# Side-chain preferences of a minibinder against a bacterial MBL fold hydrolase

The binder covers a broad surface of its target, a bacterial MBL fold hydrolase, running from a group of β-strands across a long loop to the neighbouring helices. This surface mixes exposed hydrophobic side chains with charged residues and accessible backbone groups. The binder, a 90-residue miniprotein, meets it with three helices and a loop.

Target sequence: MQLVFEQIRTGGDRNFGYLLADRDAKQAVLIDPSYTPETLVARAAEQHLRVTYIINTHGHQDHINGNDKAVELTGAPVAGHPALPTPVDVPLRDGQELTVGAVRLRFMHVPGHAADHLVVYEPSYELLITGDLLFVGKIGGTSTEVDARTEWDSLQRLLKAVPDSATVWPGHDYGVRPSSTVGIERKTNPFLLCPDENAFVRLKAEWPEFKKQHGLK

Starting binder sequence: MKISKEQIKEIIDIFDDAEKEYEEIKKKNKAFGIKPPKDKEPSEAPDFDIDVEPNPKTAKELLKELQNSGLGYYGTYNLLKEVYKEEENK

In silico complex, binder last:
Amino acid sequence: MQLVFEQIRTGGDRNFGYLLADRDAKQAVLIDPSYTPETLVARAAEQHLRVTYIINTHGHQDHINGNDKAVELTGAPVAGHPALPTPVDVPLRDGQELTVGAVRLRFMHVPGHAADHLVVYEPSYELLITGDLLFVGKIGGTSTEVDARTEWDSLQRLLKAVPDSATVWPGHDYGVRPSSTVGIERKTNPFLLCPDENAFVRLKAEWPEFKKQHGLK
Amino acid sequence: MKISKEQIKEIIDIFDDAEKEYEEIKKKNKAFGIKPPKDKEPSEAPDFDIDVEPNPKTAKELLKELQNSGLGYYGTYNLLKEVYKEEENK
């Protein structure tokens, strides 16, 4: 089996969408095909791949806004958490799997940033598509302290479920690199360096004022 | 900020390992046909005051604090490499 995996800038605030396929089976999925879904569809078509699912990591508009066009172009069903604020043809819950030819995708429900948030893990190539839960060197924003504590719990479950060698593929190009590994993030990500939940919540609460003080975005 | 020579070396080793791991992953990804966007250019070392003196905090705590002081990833890495090189010349 030959994997196709492409990280594609789609628009917005540095959004990434993903094309993932089994080249031998000629079957693909699109993940968060936001803003310019025709770019991902064209990449699939150029490689003679049939899109079998459109998958969303979560329901924020900058991740789902390309779904209608992607459906129009491919005829593929939309897969995602049943709480998504868009039609869901294939509901995905914690622990569920989808297949793309011989490729197996495992989903984990990781609320905090968004109540409907899933990560996608491909265990053979160790690909972890994190949406807006985990970025390179950064963390997903949360609206309340309760959401921040929920995000902490989700991160701990995720970090126990995947190897350190898993590569991290985020929803936005916010870091110093377009991708990372779990191992790198454990060693260098300030939010993953927090020793406990209270430290994590405090860092998140202080982070907006810190960014303002230093002119960061 | 007070950081011992040993703590500086420990933090540099963390960054060296992370950079090496990322380069190995890029080679693995290329062999698999994974096509990420072009890498960003690392930033230059900023001016920041380091006192090479004992500190009871762990290297991980200091790494977190340095990045959160406005230095960021490459600012921290490049600054500490400069400081360590200067200490070796004493």

Each candidate carries one mutation and is compared with the parent sequence, meaning the best design up to that point. All structures and outcomes are computed predictions, and none has been tested experimentally.

## 1. E19Q

Binder residue E19, in helix 1, forms a salt bridge with target R177. The predicted verdict on E19Q is a large loss, and the parent sequence is kept.

Glutamine still hydrogen-bonds to the arginine and has nearly the shape of glutamate, but it is neutral. The negative charge therefore seems to be what matters.

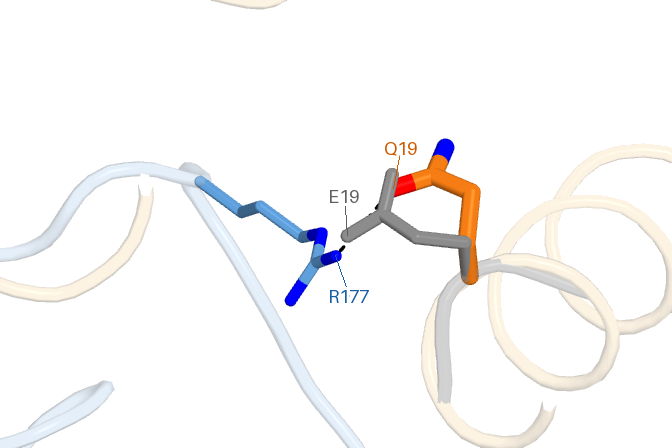
E19Q beside target R177, with the old side chain in gray, the new one in orange and the target residue in blue. These views use one predicted model apiece and draw its polar contacts as dashes; a bond that most other predictions lack is treated as absent in the text.

## 2. E21Y

In the same helix, E21 hydrogen-bonds to target T181, lies against T181 and I184, and forms a salt bridge with K187. The E21Y variant is predicted to be strongly detrimental and is set aside.

No reliable pose emerges, so the contacts of tyrosine cannot be described. Plausibly, a bulky neutral ring cannot replace a carboxylate that serves both threonine and lysine.

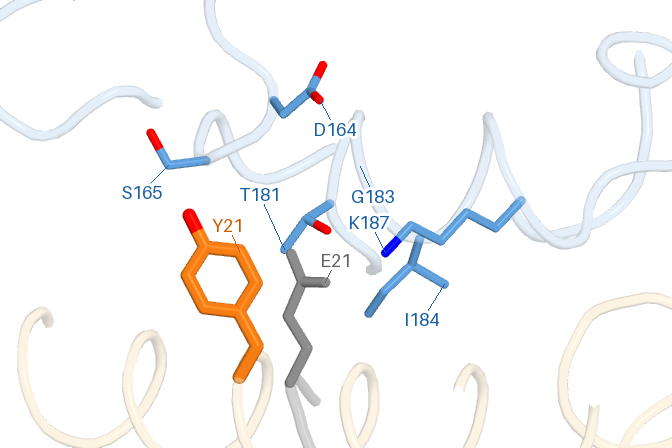
E21Y with target T181, I184, K187 and nearby residues.

## 3. Y74V

Y74, in binder helix 3, rests on target V176. After Y74V, the predicted affinity is much lower, so tyrosine stays.

Valine still touches V176. Elsewhere, binder E21 and K60 lose their packing on target T181 and L193, while binder K40 and S69 gain packing on target D173 and F210. These shifts do not clearly explain so large a loss, although the ring may help to seat the binder.

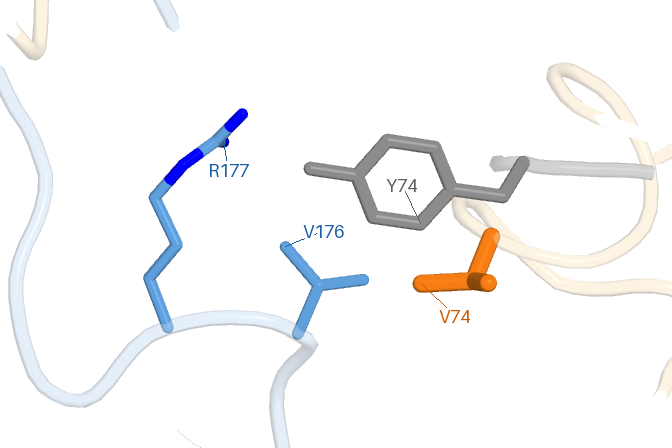
Y74V with target V176 and R177.

## 4. N68A

N68, in binder helix 2, lies against target L203. The N68A variant is predicted to bind more tightly than the parent sequence, and it becomes the new parent.

Alanine contacts target W207 instead. A likely explanation is that the polar amide of asparagine is poorly accommodated among these hydrophobic side chains.

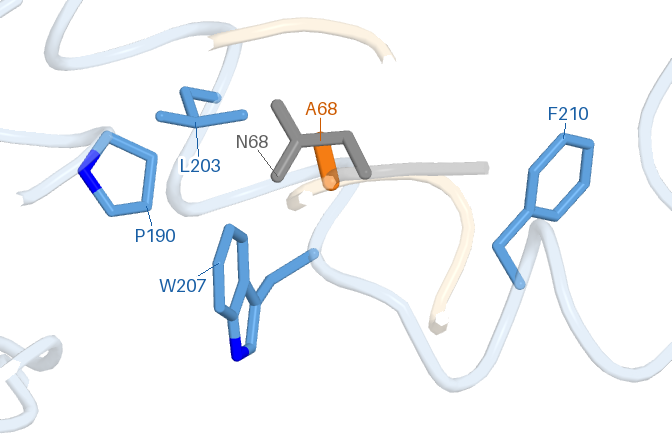
N68A with target P190, L203, W207 and F210.

## 5. Y73W

In helix 3, binder Y73 contacts target V176 and T188 and hydrogen-bonds to R177. For Y73W the computed verdict is a loss, and the mutation is dropped.

Tryptophan lies against the same residues but lacks the hydrogen bond, and binder Q67 loses its bond to the backbone of target T188. New contacts from binder K38 and A68 apparently do not compensate, which suggests that the tyrosine hydroxyl is worth more than a larger ring.

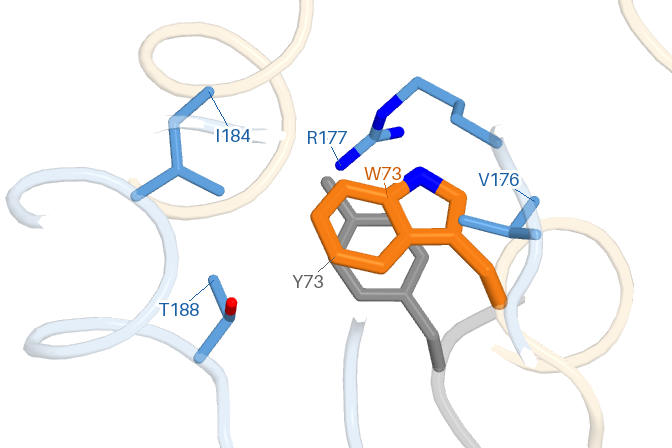
Y73W with target V176, R177, I184 and T188.

## 6. A68S

A68S adds a hydroxyl to the binder alanine that touches target W207. The variant is predicted to be inconsequential, and alanine is retained.

Serine keeps that contact, while binder P36 parts from target W169. A small polar group thus appears tolerable at position 68.

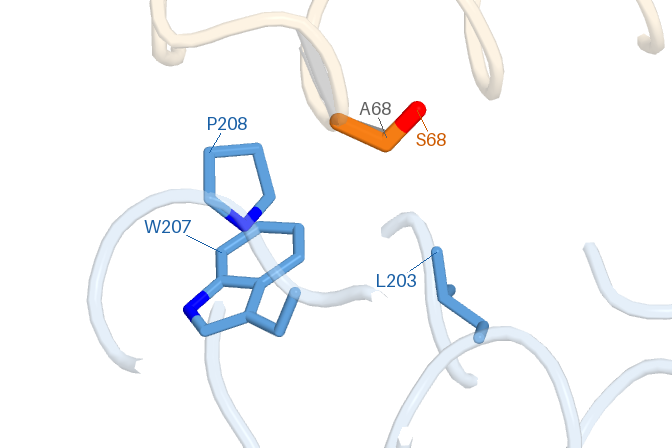
A68S with target L203, W207 and P208.

## 7. D39M

D39, in the binder loop, only grazes target P178. After D39M, the modelled affinity is about the same, and the parent sequence stands.

Methionine finds no lasting partner. Binder K35 loses its backbone hydrogen bonds with target F5 and Q7, while binder Y22 and Y73 gain packing on target I184 and R177. These changes may offset one another, or may each matter little.

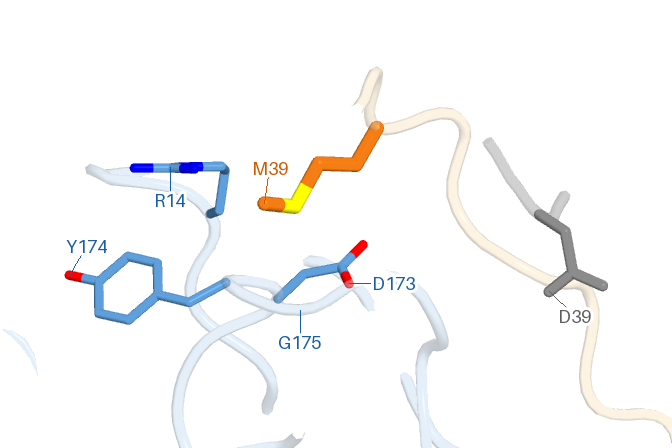
D39M, with the old binder laid onto the new pose, near target R14, D173, Y174 and G175.

## 8. Q67A

Binder Q67, in helix 2, hydrogen-bonds to the backbone of target T188 and leans on P190. The Q67A variant is expected to bind less tightly than the parent sequence and is not adopted.

Alanine preserves the proline contact but cannot form the hydrogen bond, which is the probable cause. The same bond also disappears with Y73W.

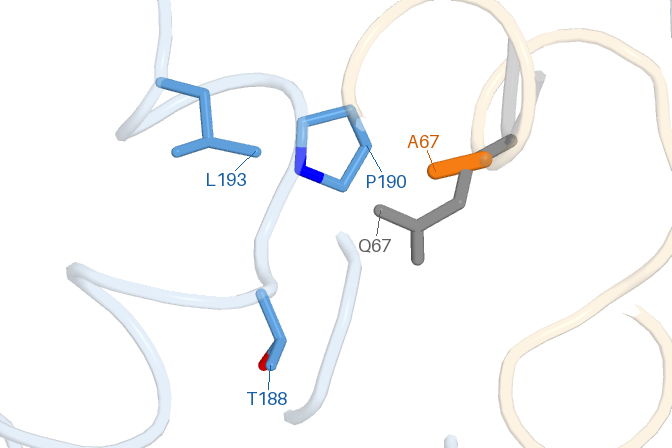
Q67A with target T188, P190 and L193.

## 9. K64I

One helical turn away, binder K64 lies across target P190, L193 and C194. The predicted verdict on K64I is a gain, and it joins N68A in the parent sequence.

Isoleucine contacts target P190, L193 and now L203. Binder E65 and A68 also reach target F210, and E65 hydrogen-bonds to target H214. A branched hydrocarbon probably suits this nonpolar patch better than lysine, whose charge has no partner there.

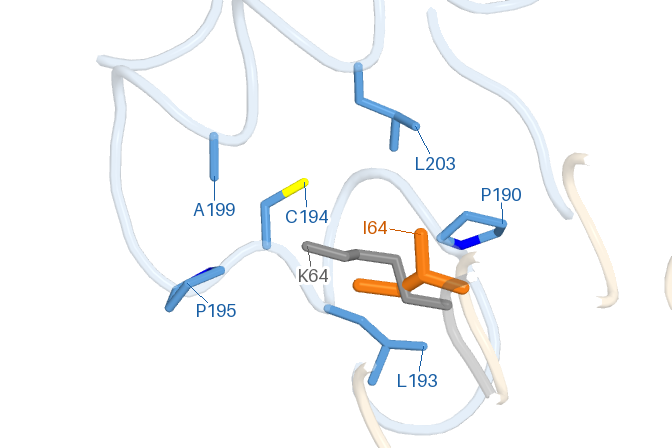
K64I with target P190, L193, C194, L203 and nearby residues.

## 10. K35Y

In the binder loop, K35 pairs its backbone with target F5 and Q7, touches E6, and sits near the like charge of R43. The K35Y variant is computed to make little difference and is not carried forward.

Tyrosine keeps the F5 bond and the E6 contact but loses the Q7 bond, and binder E65 loses its contacts with target F210 and H214. Any relief of charge repulsion appears to be small or cancelled out.

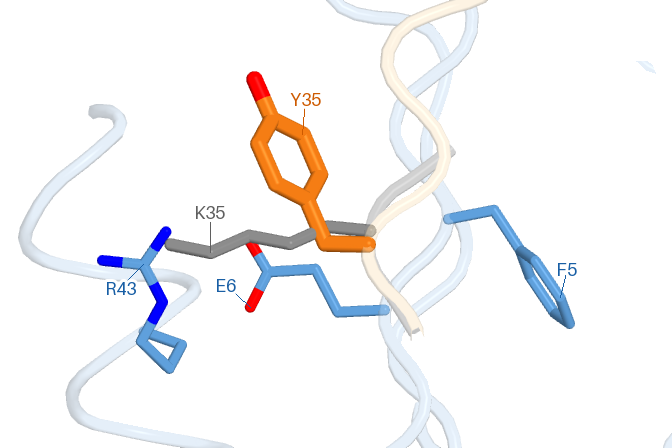
K35Y with target F5, E6 and R43.

## 11. F32L

F32, late in binder helix 1, rests against target Y125. After F32L, the predicted affinity is essentially unchanged, and phenylalanine remains.

Leucine maintains the contact, suggesting that a hydrophobic side chain suffices here without being aromatic.

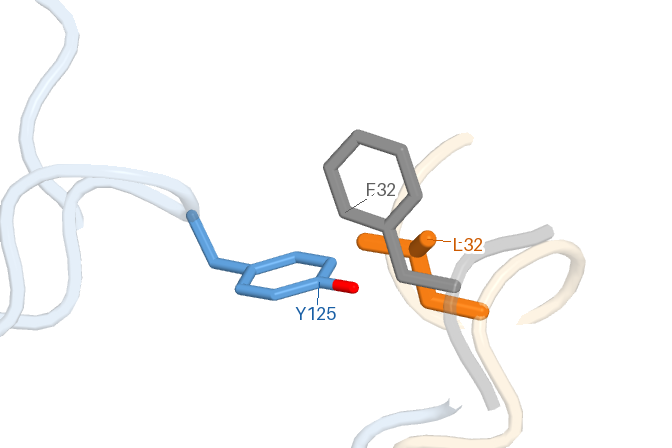
F32L with target Y125.

## 12. A68Y

In the current parent sequence, binder A68 contacts target W207 and F210 and shares a backbone hydrogen bond with K211. The A68Y variant is predicted to bind about as tightly as the parent, which is kept.

Tyrosine lies along target E206, W207 and P208, while the binder loop sheds some contacts. Since alanine, serine and tyrosine fare alike, the benefit of N68A seems to come from removing asparagine rather than from small size.

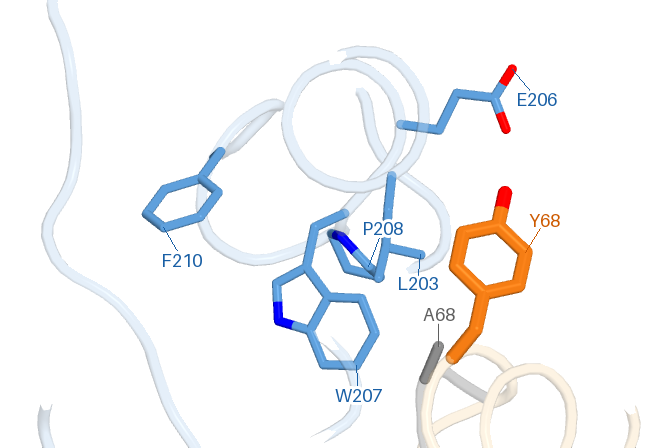
A68Y with target L203, E206, W207, P208 and F210.

## 13. K38Q

Binder loop residue K38 makes only marginal contact with target R9. The computed verdict on K38Q is neutral, so lysine is left in place.

Glutamine has no persistent contact with the target. This side chain is probably too peripheral for its charge to count.

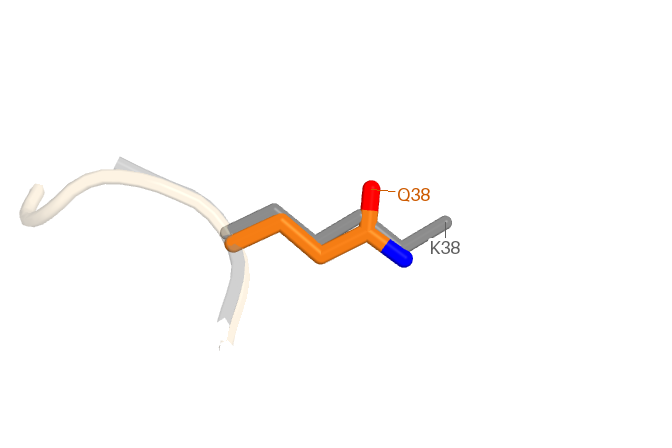
K38Q, with no target residue close enough to be drawn.

## 14. I34M

I34, in the binder loop, sits against target L3, F5 and W169. The I34M variant is predicted to be of little consequence and is not retained.

Methionine touches target F5 and Q7 instead, and binder K35 loses its backbone pairing with that strand. As with D39M, the pairing disappears at no evident cost, so this stretch may have several comparable arrangements.

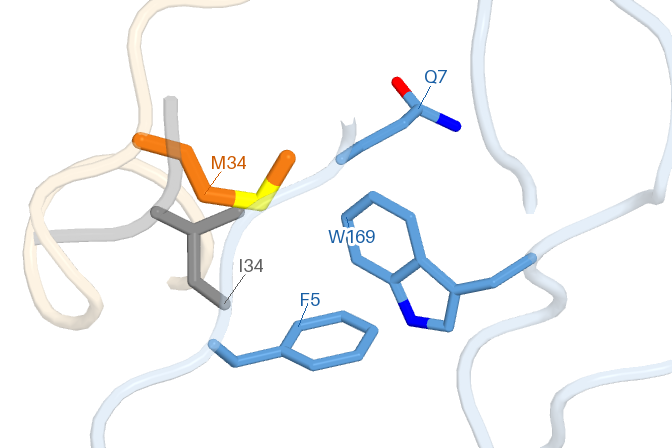
I34M, with the old binder laid onto the new pose, near target F5, Q7 and W169.

## 15. E19L

E19L puts a hydrophobic residue in place of the binder glutamate that pairs with target R177. After this mutation, the predicted affinity is lower, and glutamate is kept.

Leucine scarcely reaches the arginine. Both a polar and a nonpolar neutral replacement thus fall short, supporting the inference that this position needs the salt bridge.

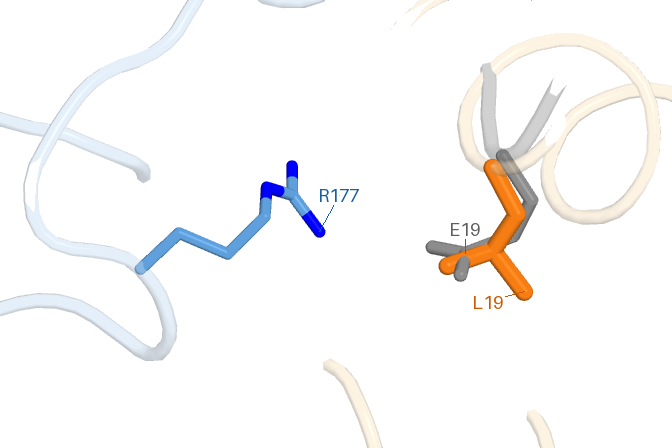
E19L with target R177.

## 16. P37E

P37, in the binder loop, lies among target Q7, R9, F16 and P178. The modelled P37E complex is tighter than that of the parent sequence, and the mutation is carried forward.

Glutamate packs against target Q7, I8, R9 and F16. Its backbone hydrogen-bonds to Q7, and its side chain to the backbone of R9. Proline has neither a backbone NH nor a polar side chain, so these added bonds plausibly explain the gain. No salt bridge with R9 is seen.

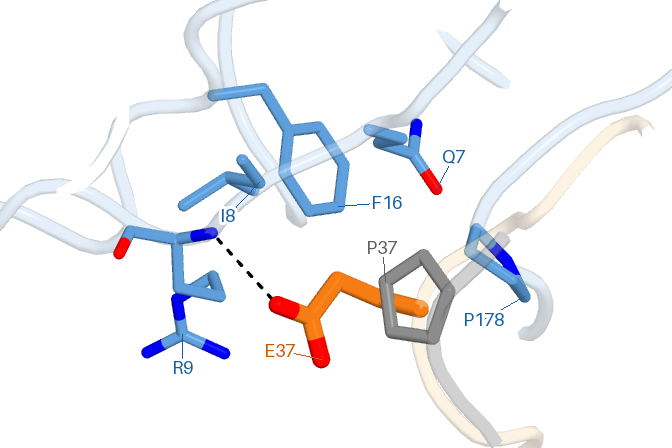
P37E with target Q7, I8, R9, F16 and P178.

## 17. S69A

S69, in binder helix 2, has no stable contact with the target. For S69A the predicted verdict is neutral, and serine stays.

Alanine touches target H214, but this small contact apparently adds little.

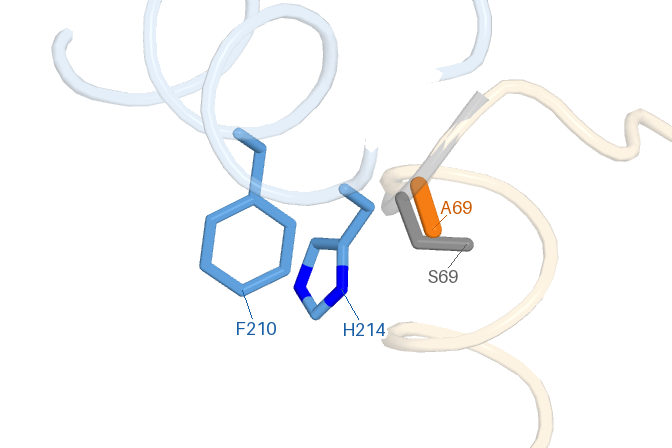
S69A with target F210 and H214.

## The resulting design

The best design overall combines N68A, K64I and P37E. It is predicted to be far better than the starting design, and its interface is modelled with confidence.

Final binder sequence: MKISKEQIKEIIDIFDDAEKEYEEIKKKNKAFGIKPEKDKEPSEAPDFDIDVEPNPKTAKELLIELQASGLGYYGTYNLLKEVYKEEENK

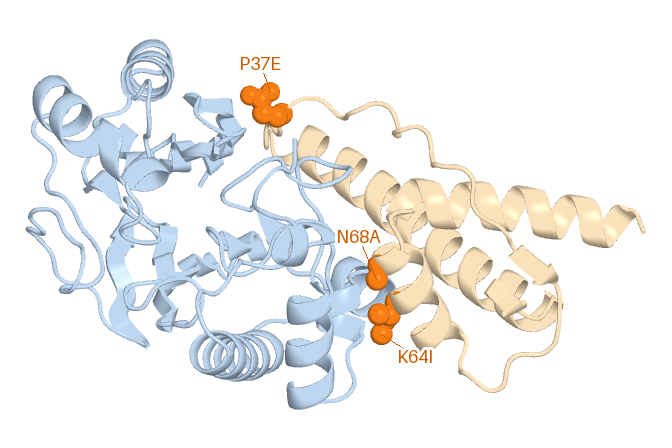
The whole final complex, with the target in pale blue, the binder in pale orange and the side chains changed by N68A, K64I and P37E as orange spheres.

## What the target asks of a binder

At the centre of the site, the predictions favor glutamates at binder positions 19 and 21, paired with target R177 and K187, and tyrosines at binder positions 73 and 74 over target V176. They also favor side chains that hydrogen-bond to exposed target backbone, as binder Q67 does with T188 and binder E37 with R9.

Over the target's nonpolar patch of P190, L193 and L203, the preference is for a hydrophobic residue such as isoleucine at binder position 64. Position 68 accepts alanine, serine or tyrosine. Binder positions 32, 34, 35, 38, 39 and 69 are indifferent to the single replacement tried at each.

The predictions argue against neutralizing binder E19 or E21, enlarging Y73 to tryptophan, reducing Y74 to valine or removing the amide of Q67. They likewise disfavor lysine at binder position 64 and asparagine at 68, where polar groups face a largely hydrophobic surface.